Substitutions in an Antibody Fv Directed at a Thioredoxin Family Protein

The target is a thioredoxin family protein from the Bacteroidota/Chlorobiota group, possibly a single domain of it: MDVLIIATKDCSHRPILEKKMKEMDVEYTVKYVEDDPETMRKYQIRNSPNLVVNEELVFSPSPDRSLPSDEELKNFINRED

The starting Fv, numbered sequentially along each chain, is: VH: EVQLQESGPSLVKPSQTLSLTCSVTGDPSNVLRWSWIRKFPGNKLEYMGYILTGGGTNYHPSLKSRISITRDTSKNQYYLQLNSVTTEDTATYYCASEPSQVWGAGTTVTVSS VL: DIVLTQSPATLSVTPGDSVSLSCRASQSISDHLHWYQQKSHESPRLLIKYASTRLSGIPSRFSGSGSGTDFTLSINSVETEDFGMYFCQQRKKLPRTFGGGTKLEIK

Computed backbone of the complex, before any changes:
């Protein structure tokens, strides 16, 4: 399972998402929008933070949602390959 | 919380398949993964792999060609198969729940002719 | 694979001594390092998660520190029940790997 967080360096929600990954004991990486334009193009990133699981963008923020719920996170991680 | 107990043969011959069972009791609702870990003579630990509650697996690359972790959810049992064993597979085998980090007591398996 | 090197291999002490156990990673793992204790005839027990977070029920004489590649488990005033094996484990990258262990034994 490959878990990627894509965020801006100033994102206030990225640390919260990282804490949730640690609570679930999940290996993950972080890529920053400022440092990785290829990743931004690949996933068409427009905001922060984003979650990619097994190369599929499973979460991006919207005006009414900055982070996924804990139940959504568990479902994203507990996916079949 | 959960309780875990490993079971299986204590002696397996080289080239055979090692088959172990992890039996789970208690409330598994907060468990995301069930893992297998082994401890070799000389106190070396190896994380062998896991099965997600949704059924996906991840295996240590050095074992991937001969390991299988499976489940029977109706029995609350999780299984380890390791094919084509050698004496280097002699170890104490543990199952564990994650993220809760509850471990079974372990079962010692000797691979010998 | 990320290799974890623990030192020393054996640490002989008298109860009441304070000790430090080292774990060094072959590449940066940020703070993604756990510490386990294993006493004779027992399963491993998680003491510290993510370098410095002590689990509930673990005595305050245990503490962890470090980030990146160099990590330390400290035991202030070792008690007789503390003797046994100590392992570090990295959780940054699959496959998860353990260090070779430090045996804490009575002098």

All structures and outcomes below are computed predictions, and none has been tested by experiment.

The binder bearing heavy-chain L52Y is predicted to engage the target more tightly than the starting design, which is the initial reference. In CDR-H2, leucine rests against target N78 alone. Tyrosine keeps that contact and extends to target M1 and I77, while light-chain R91 gains a hydrogen bond to the backbone of target D25. The broad ring probably helps by covering nonpolar surface beyond the reach of leucine. This design becomes the reference.

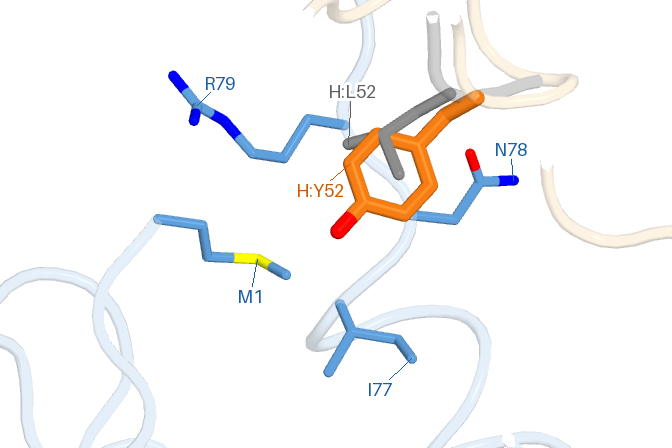
Heavy-chain L52Y is shown with target M1, I77, N78 and R79, with the old side chain in gray, the new one in orange and target residues in blue. In every panel, a dashed line is a polar contact in that particular model; the text counts only contacts that most of the models share.

Next, heavy-chain L32N is examined. Predicted binding is greatly diminished. The CDR-H1 leucine lies against target M24 and K74, whose long side chains offer it a largely nonpolar surface. With asparagine, no reliable bound arrangement emerges, so there are no new contacts to inspect. One reading is that, in this setting, a polar amide gives up the packing without finding partners to compensate. L32 stays in the reference.

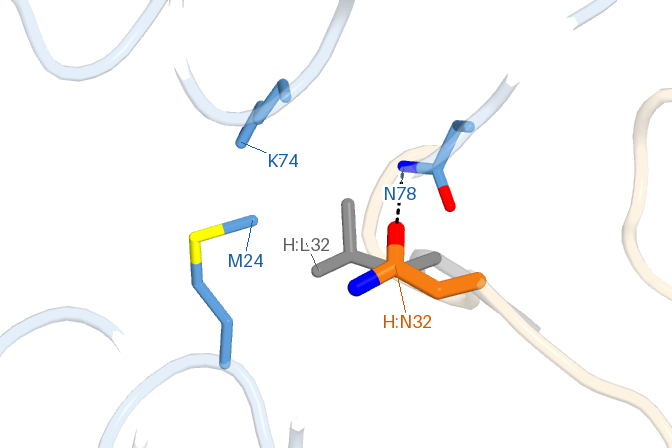
Heavy-chain L32N is shown with target M24, K74 and N78.

Once heavy-chain G54H+P99N is introduced, the binder is expected to hold the target far more loosely. In the reference, G54 of CDR-H2 hydrogen-bonds through its backbone to target N78, and P99 of CDR-H3 sits against target M24. The variant cannot be placed on the target with confidence. Glycine permits unusual backbone angles and proline restricts them, so either substitution could reshape its loop. Their effects cannot be separated here, and both are discarded.

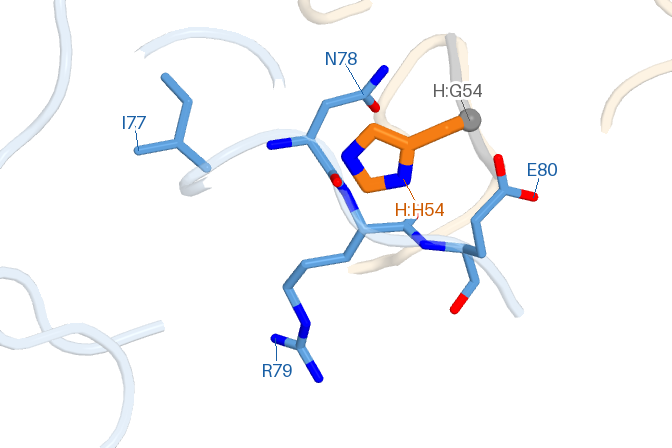
Heavy-chain G54H, overlaid on the pose of the reference, is shown with target I77, N78, R79 and E80.

The design carrying heavy-chain E98T engages the target less tightly than the reference in the prediction. Locally, the chemistry looks favorable: the CDR-H3 glutamate lies near the like charge of target D25, whereas threonine touches D25 and hydrogen-bonds to it. However, heavy-chain R33 loses its bond to the backbone of target M24, heavy-chain Y52 leaves target N78, and light-chain H34 releases D25. These losses may outweigh the gains, which include new salt bridges from heavy-chain R33 to target E27 and from light-chain R96 to D25. The reference is unchanged.

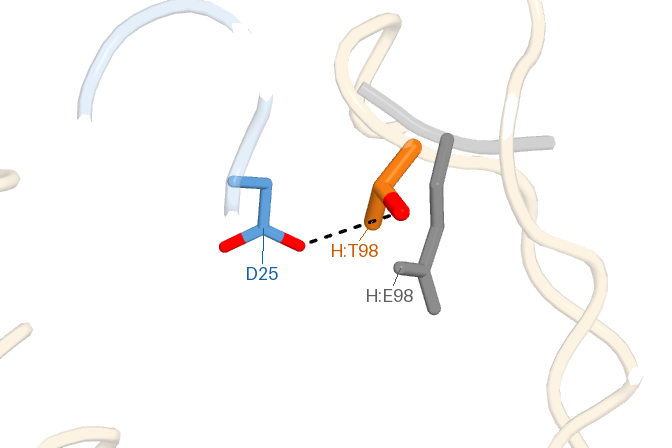
Heavy-chain E98T is shown with target D25.

The next design tests heavy-chain Q101D. Modelled binding is weakened. This CDR-H3 glutamine only grazes target D25, and aspartate makes no lasting contact with the target. Although heavy-chain R33 and P99 now touch D25, light-chain H34, Y50 and R91 all lose hydrogen bonds to it. An extra negative charge near a target carboxylate may disturb the groups that hold it, even without direct contact. Q101 is retained.

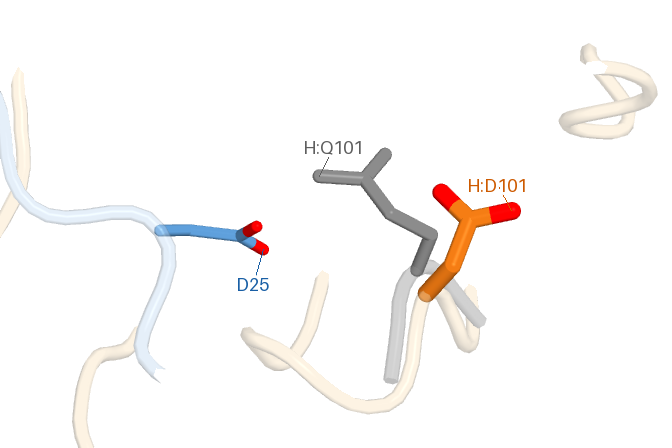
Heavy-chain Q101D is shown with target D25.

With heavy-chain P99R in place, the binder is predicted to bind much more loosely. The compact proline ring lies against target M24, and the arginine variant yields no dependable model of the complex. A positive charge might seem attractive near target E23 and D25, but a long, flexible side chain is probably a poor replacement for a small one that both packs and stiffens the loop. The substitution is dropped.

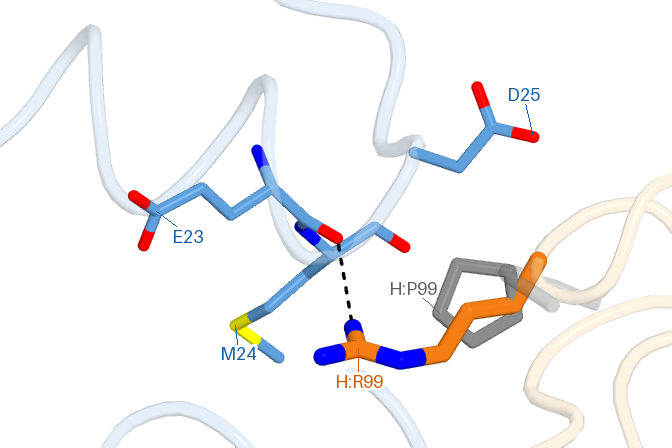
Heavy-chain P99R is shown with target E23, M24 and D25.

The binder bearing heavy-chain L32N+E98T is computed to engage the target far less tightly than the reference. The pair removes both the leucine contact with target M24 and K74 and the unfavorable charge beside target D25, and no convincing pose results. The outcome resembles that of L32N alone, so E98T offers no apparent rescue. Neither is carried forward.

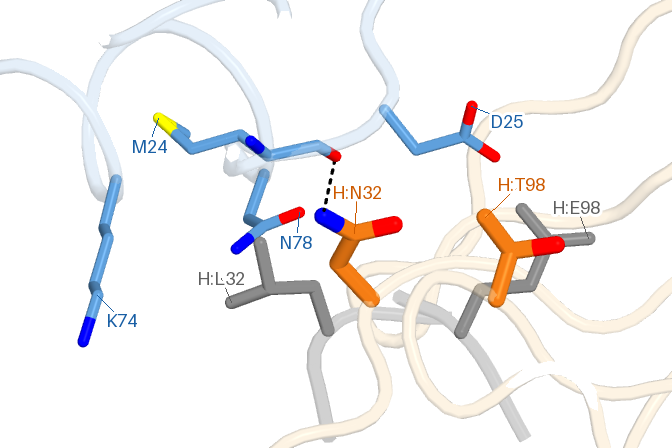
Heavy-chain L32N+E98T is shown with target M24, D25, K74 and N78.

Here heavy-chain G54E is examined. Predicted binding is diminished. The glycine backbone bond to target N78 gives way to one from the glutamate side chain, and heavy-chain Y52 gains a bond to the backbone of target I77. The contacts alone do not explain the decline. The loop may prefer the conformational freedom of glycine, and a flexible side chain is costly to hold still. G54 remains.

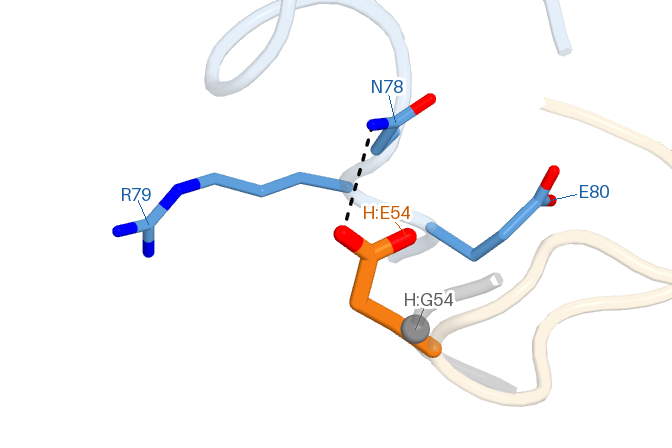
Heavy-chain G54E is shown with target N78, R79 and E80.

Once heavy-chain Y52W + light-chain R96K is introduced, the modelled binder holds the target more loosely. Tryptophan still covers target M1 and I77 but loses N78, while the CDR-L3 lysine preserves the packing and salt bridge that arginine makes with target E27. Heavy-chain R33 trades the backbone of target M24 for a salt bridge with E27, and light-chain H34 and R91 lose hydrogen bonds to target D25. Even conservative substitutions can evidently shift their neighbors, though the loss cannot be assigned to either one. The reference stands.

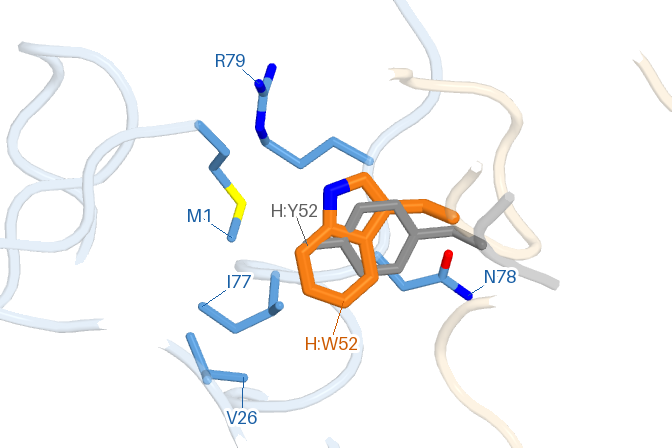
Heavy-chain Y52W is shown with target M1, V26, I77, N78 and R79.

The design carrying heavy-chain Y50W is expected to engage the target much less tightly than the reference. This CDR-H2 tyrosine only brushes target M1, and tryptophan merely brushes target E27 instead. The main differences lie elsewhere: heavy-chain R33 comes to rest on target D25, and light-chain H34, Y50 and R91 lose their hydrogen bonds to that residue. The bulkier ring may crowd neighboring side chains while adding almost no contact of its own. The tyrosine is kept.

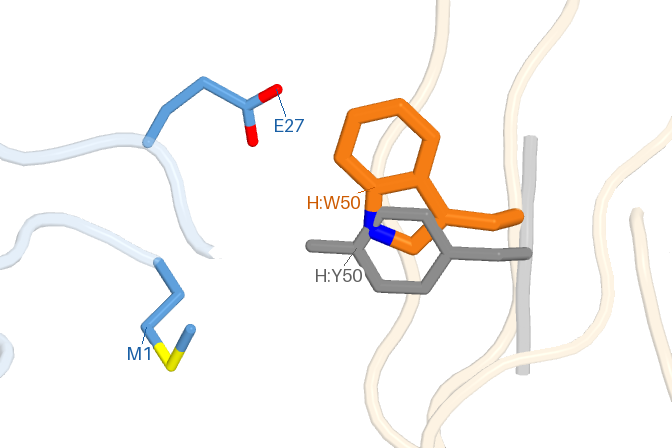
Heavy-chain Y50W is shown with target M1 and E27.

The next design combines heavy-chain Y52E + light-chain Y50H. Computed binding falls sharply, and the position of the binder becomes uncertain. In the reference, the heavy-chain tyrosine covers target M1, I77 and N78, while the light-chain tyrosine, in CDR-L2, lies against target K22 and hydrogen-bonds to D25. A carboxylate may be unwelcome beside methionine and isoleucine, and histidine may be too short to reproduce the light-chain contacts. Either could be responsible, and both are set aside.

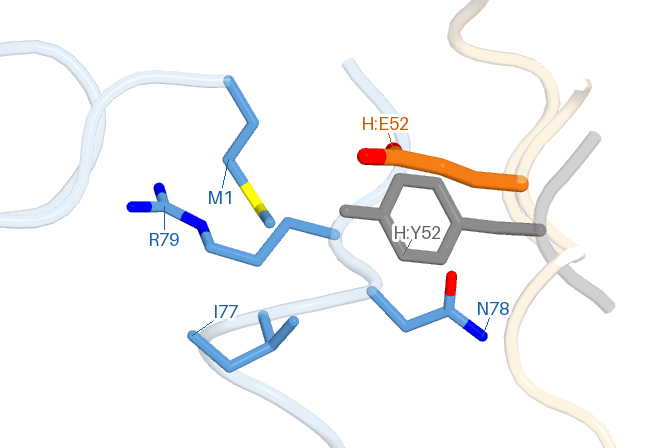
Heavy-chain Y52E is shown with target M1, I77, N78 and R79.

With heavy-chain G54Y + light-chain R91K in place, the binder is predicted to bind far more loosely. The new tyrosine spreads over target N78, R79 and E80, but the backbone hydrogen bond made by glycine is gone. In CDR-L3, arginine forms salt bridges with target D25 and E27 and bonds to the D25 backbone, whereas lysine reaches only D25, packing and pairing with it. Light-chain H34 and Y50 also release D25. Added packing apparently fails to repay the lost polar contacts, although the share of each substitution is unknown. Neither is kept.

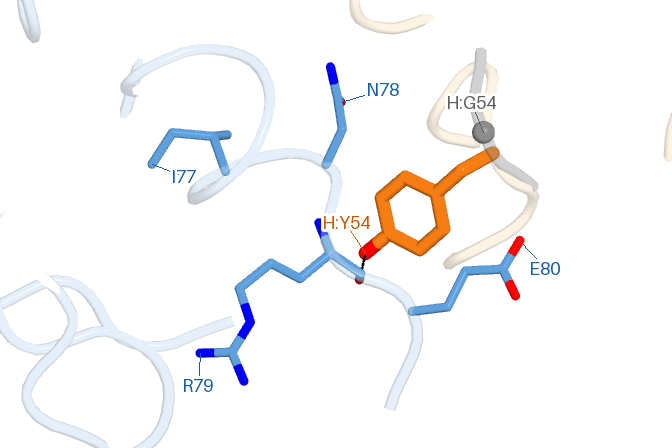
Heavy-chain G54Y is shown with target I77, N78, R79 and E80.

The binder bearing heavy-chain L32N+Y52N is predicted to engage the target more tightly than the reference. N32 replaces leucine packing with hydrogen bonds to target N78 and the backbone of target M24. N52 gives up target M1 and I77, but stays against N78 and bonds to the backbone of target R79, and heavy-chain G54 now pairs backbone to backbone with N78. Heavy-chain R33 switches from the M24 backbone to target E27, while light-chain Y50 moves from target D25 to the K22 backbone and light-chain H34 releases D25.

Because L32N fares badly beside Y52, its effect depends on position 52. The smaller N52 plausibly lets both loops settle around target N78, where amides can both donate and accept hydrogen bonds. Y52N is not tested alone, so the credit belongs to the pair, and this design becomes the reference.

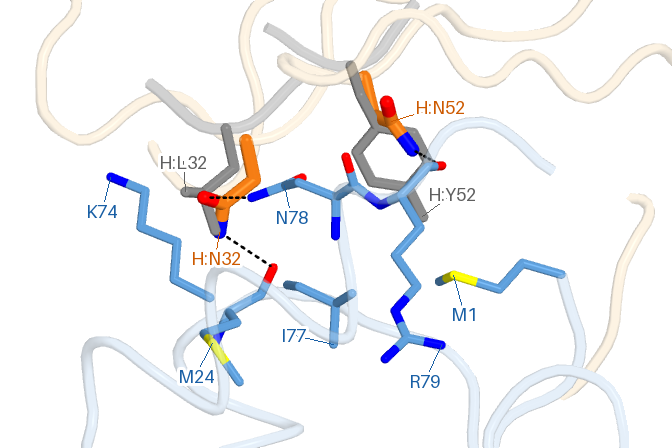
Heavy-chain L32N+Y52N is shown with target M1, M24, K74, I77, N78 and R79.

Here heavy-chain R33Y is examined. Predicted binding is severely diminished. The CDR-H1 arginine forms a salt bridge with target E27, and the tyrosine variant finds no credible pose. A neutral, rigid ring cannot supply that charge pairing, which suggests that a positive side chain matters at this acidic part of the target. R33 is retained.

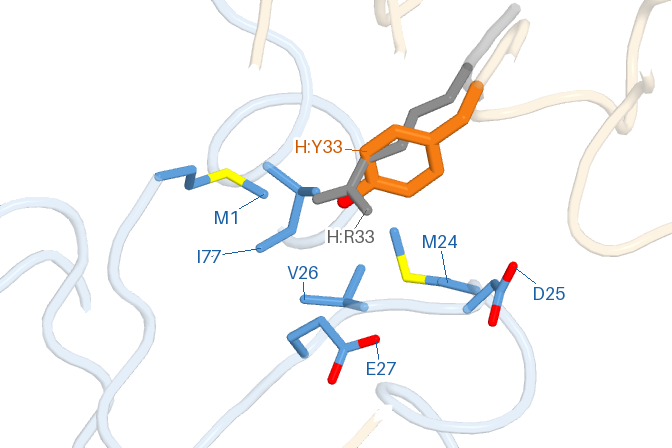
Heavy-chain R33Y is shown with target M1, M24, D25, V26, E27 and I77.

Once heavy-chain E98T is introduced into the present reference, the binder is expected to bind more tightly. As before, threonine replaces a like charge with packing and a hydrogen bond to target D25. This time no contacts are lost elsewhere, while heavy-chain N32 gains packing on target N78 and light-chain R91 on D25. The R33 and H34 bonds that E98T disrupted earlier are already absent from this reference, so the local benefit probably comes without its former cost. The substitution is kept.

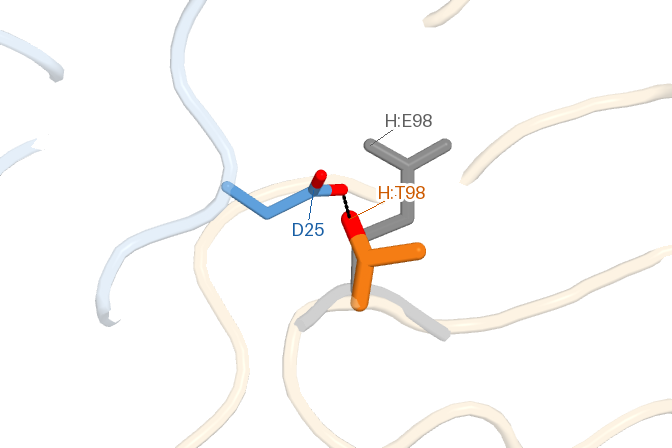
Heavy-chain E98T is shown with target D25.

The best design differs from the start by heavy-chain L32N+L52N+E98T. It is predicted to bind far better, with a confidently modelled interface, and its sequence is: VH: EVQLQESGPSLVKPSQTLSLTCSVTGDPSNVNRWSWIRKFPGNKLEYMGYINTGGGTNYHPSLKSRISITRDTSKNQYYLQLNSVTTEDTATYYCASTPSQVWGAGTTVTVSS VL: DIVLTQSPATLSVTPGDSVSLSCRASQSISDHLHWYQQKSHESPRLLIKYASTRLSGIPSRFSGSGSGTDFTLSINSVETEDFGMYFCQQRKKLPRTFGGGTKLEIK

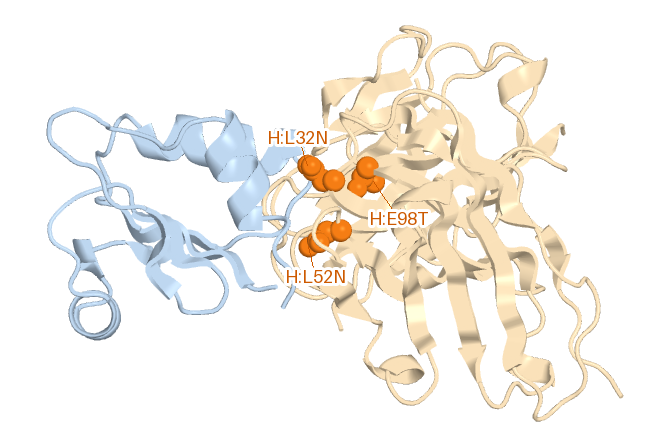
The whole final complex is shown with the target in pale blue, the binder in pale orange and the side chains that differ from the start as orange spheres.

The predictions favor a binder that meets the acidic loop at target D25 and E27 with positive charge, supplied by heavy-chain R33 and light-chain R91 and R96. Around target N78 and the backbones of M24 and R79, they favor short hydrogen-bonding groups: asparagines at heavy-chain 32 and 52 together, supported by T53 and the backbone of G54. With that pair in place, a small hydroxyl side chain at heavy-chain 98 suits target D25. Heavy-chain P99 packs against target M24, while light-chain D31 and Y50 hold target K22, although no light-chain position is tested alone.

The predictions disfavor aspartate at heavy-chain 101, tryptophan at heavy-chain 50, and the replacements tried for heavy-chain R33, G54 and P99. They also disfavor heavy-chain N32 or T98 while tyrosine occupies position 52, so on this target each side chain should be chosen together with its neighbors.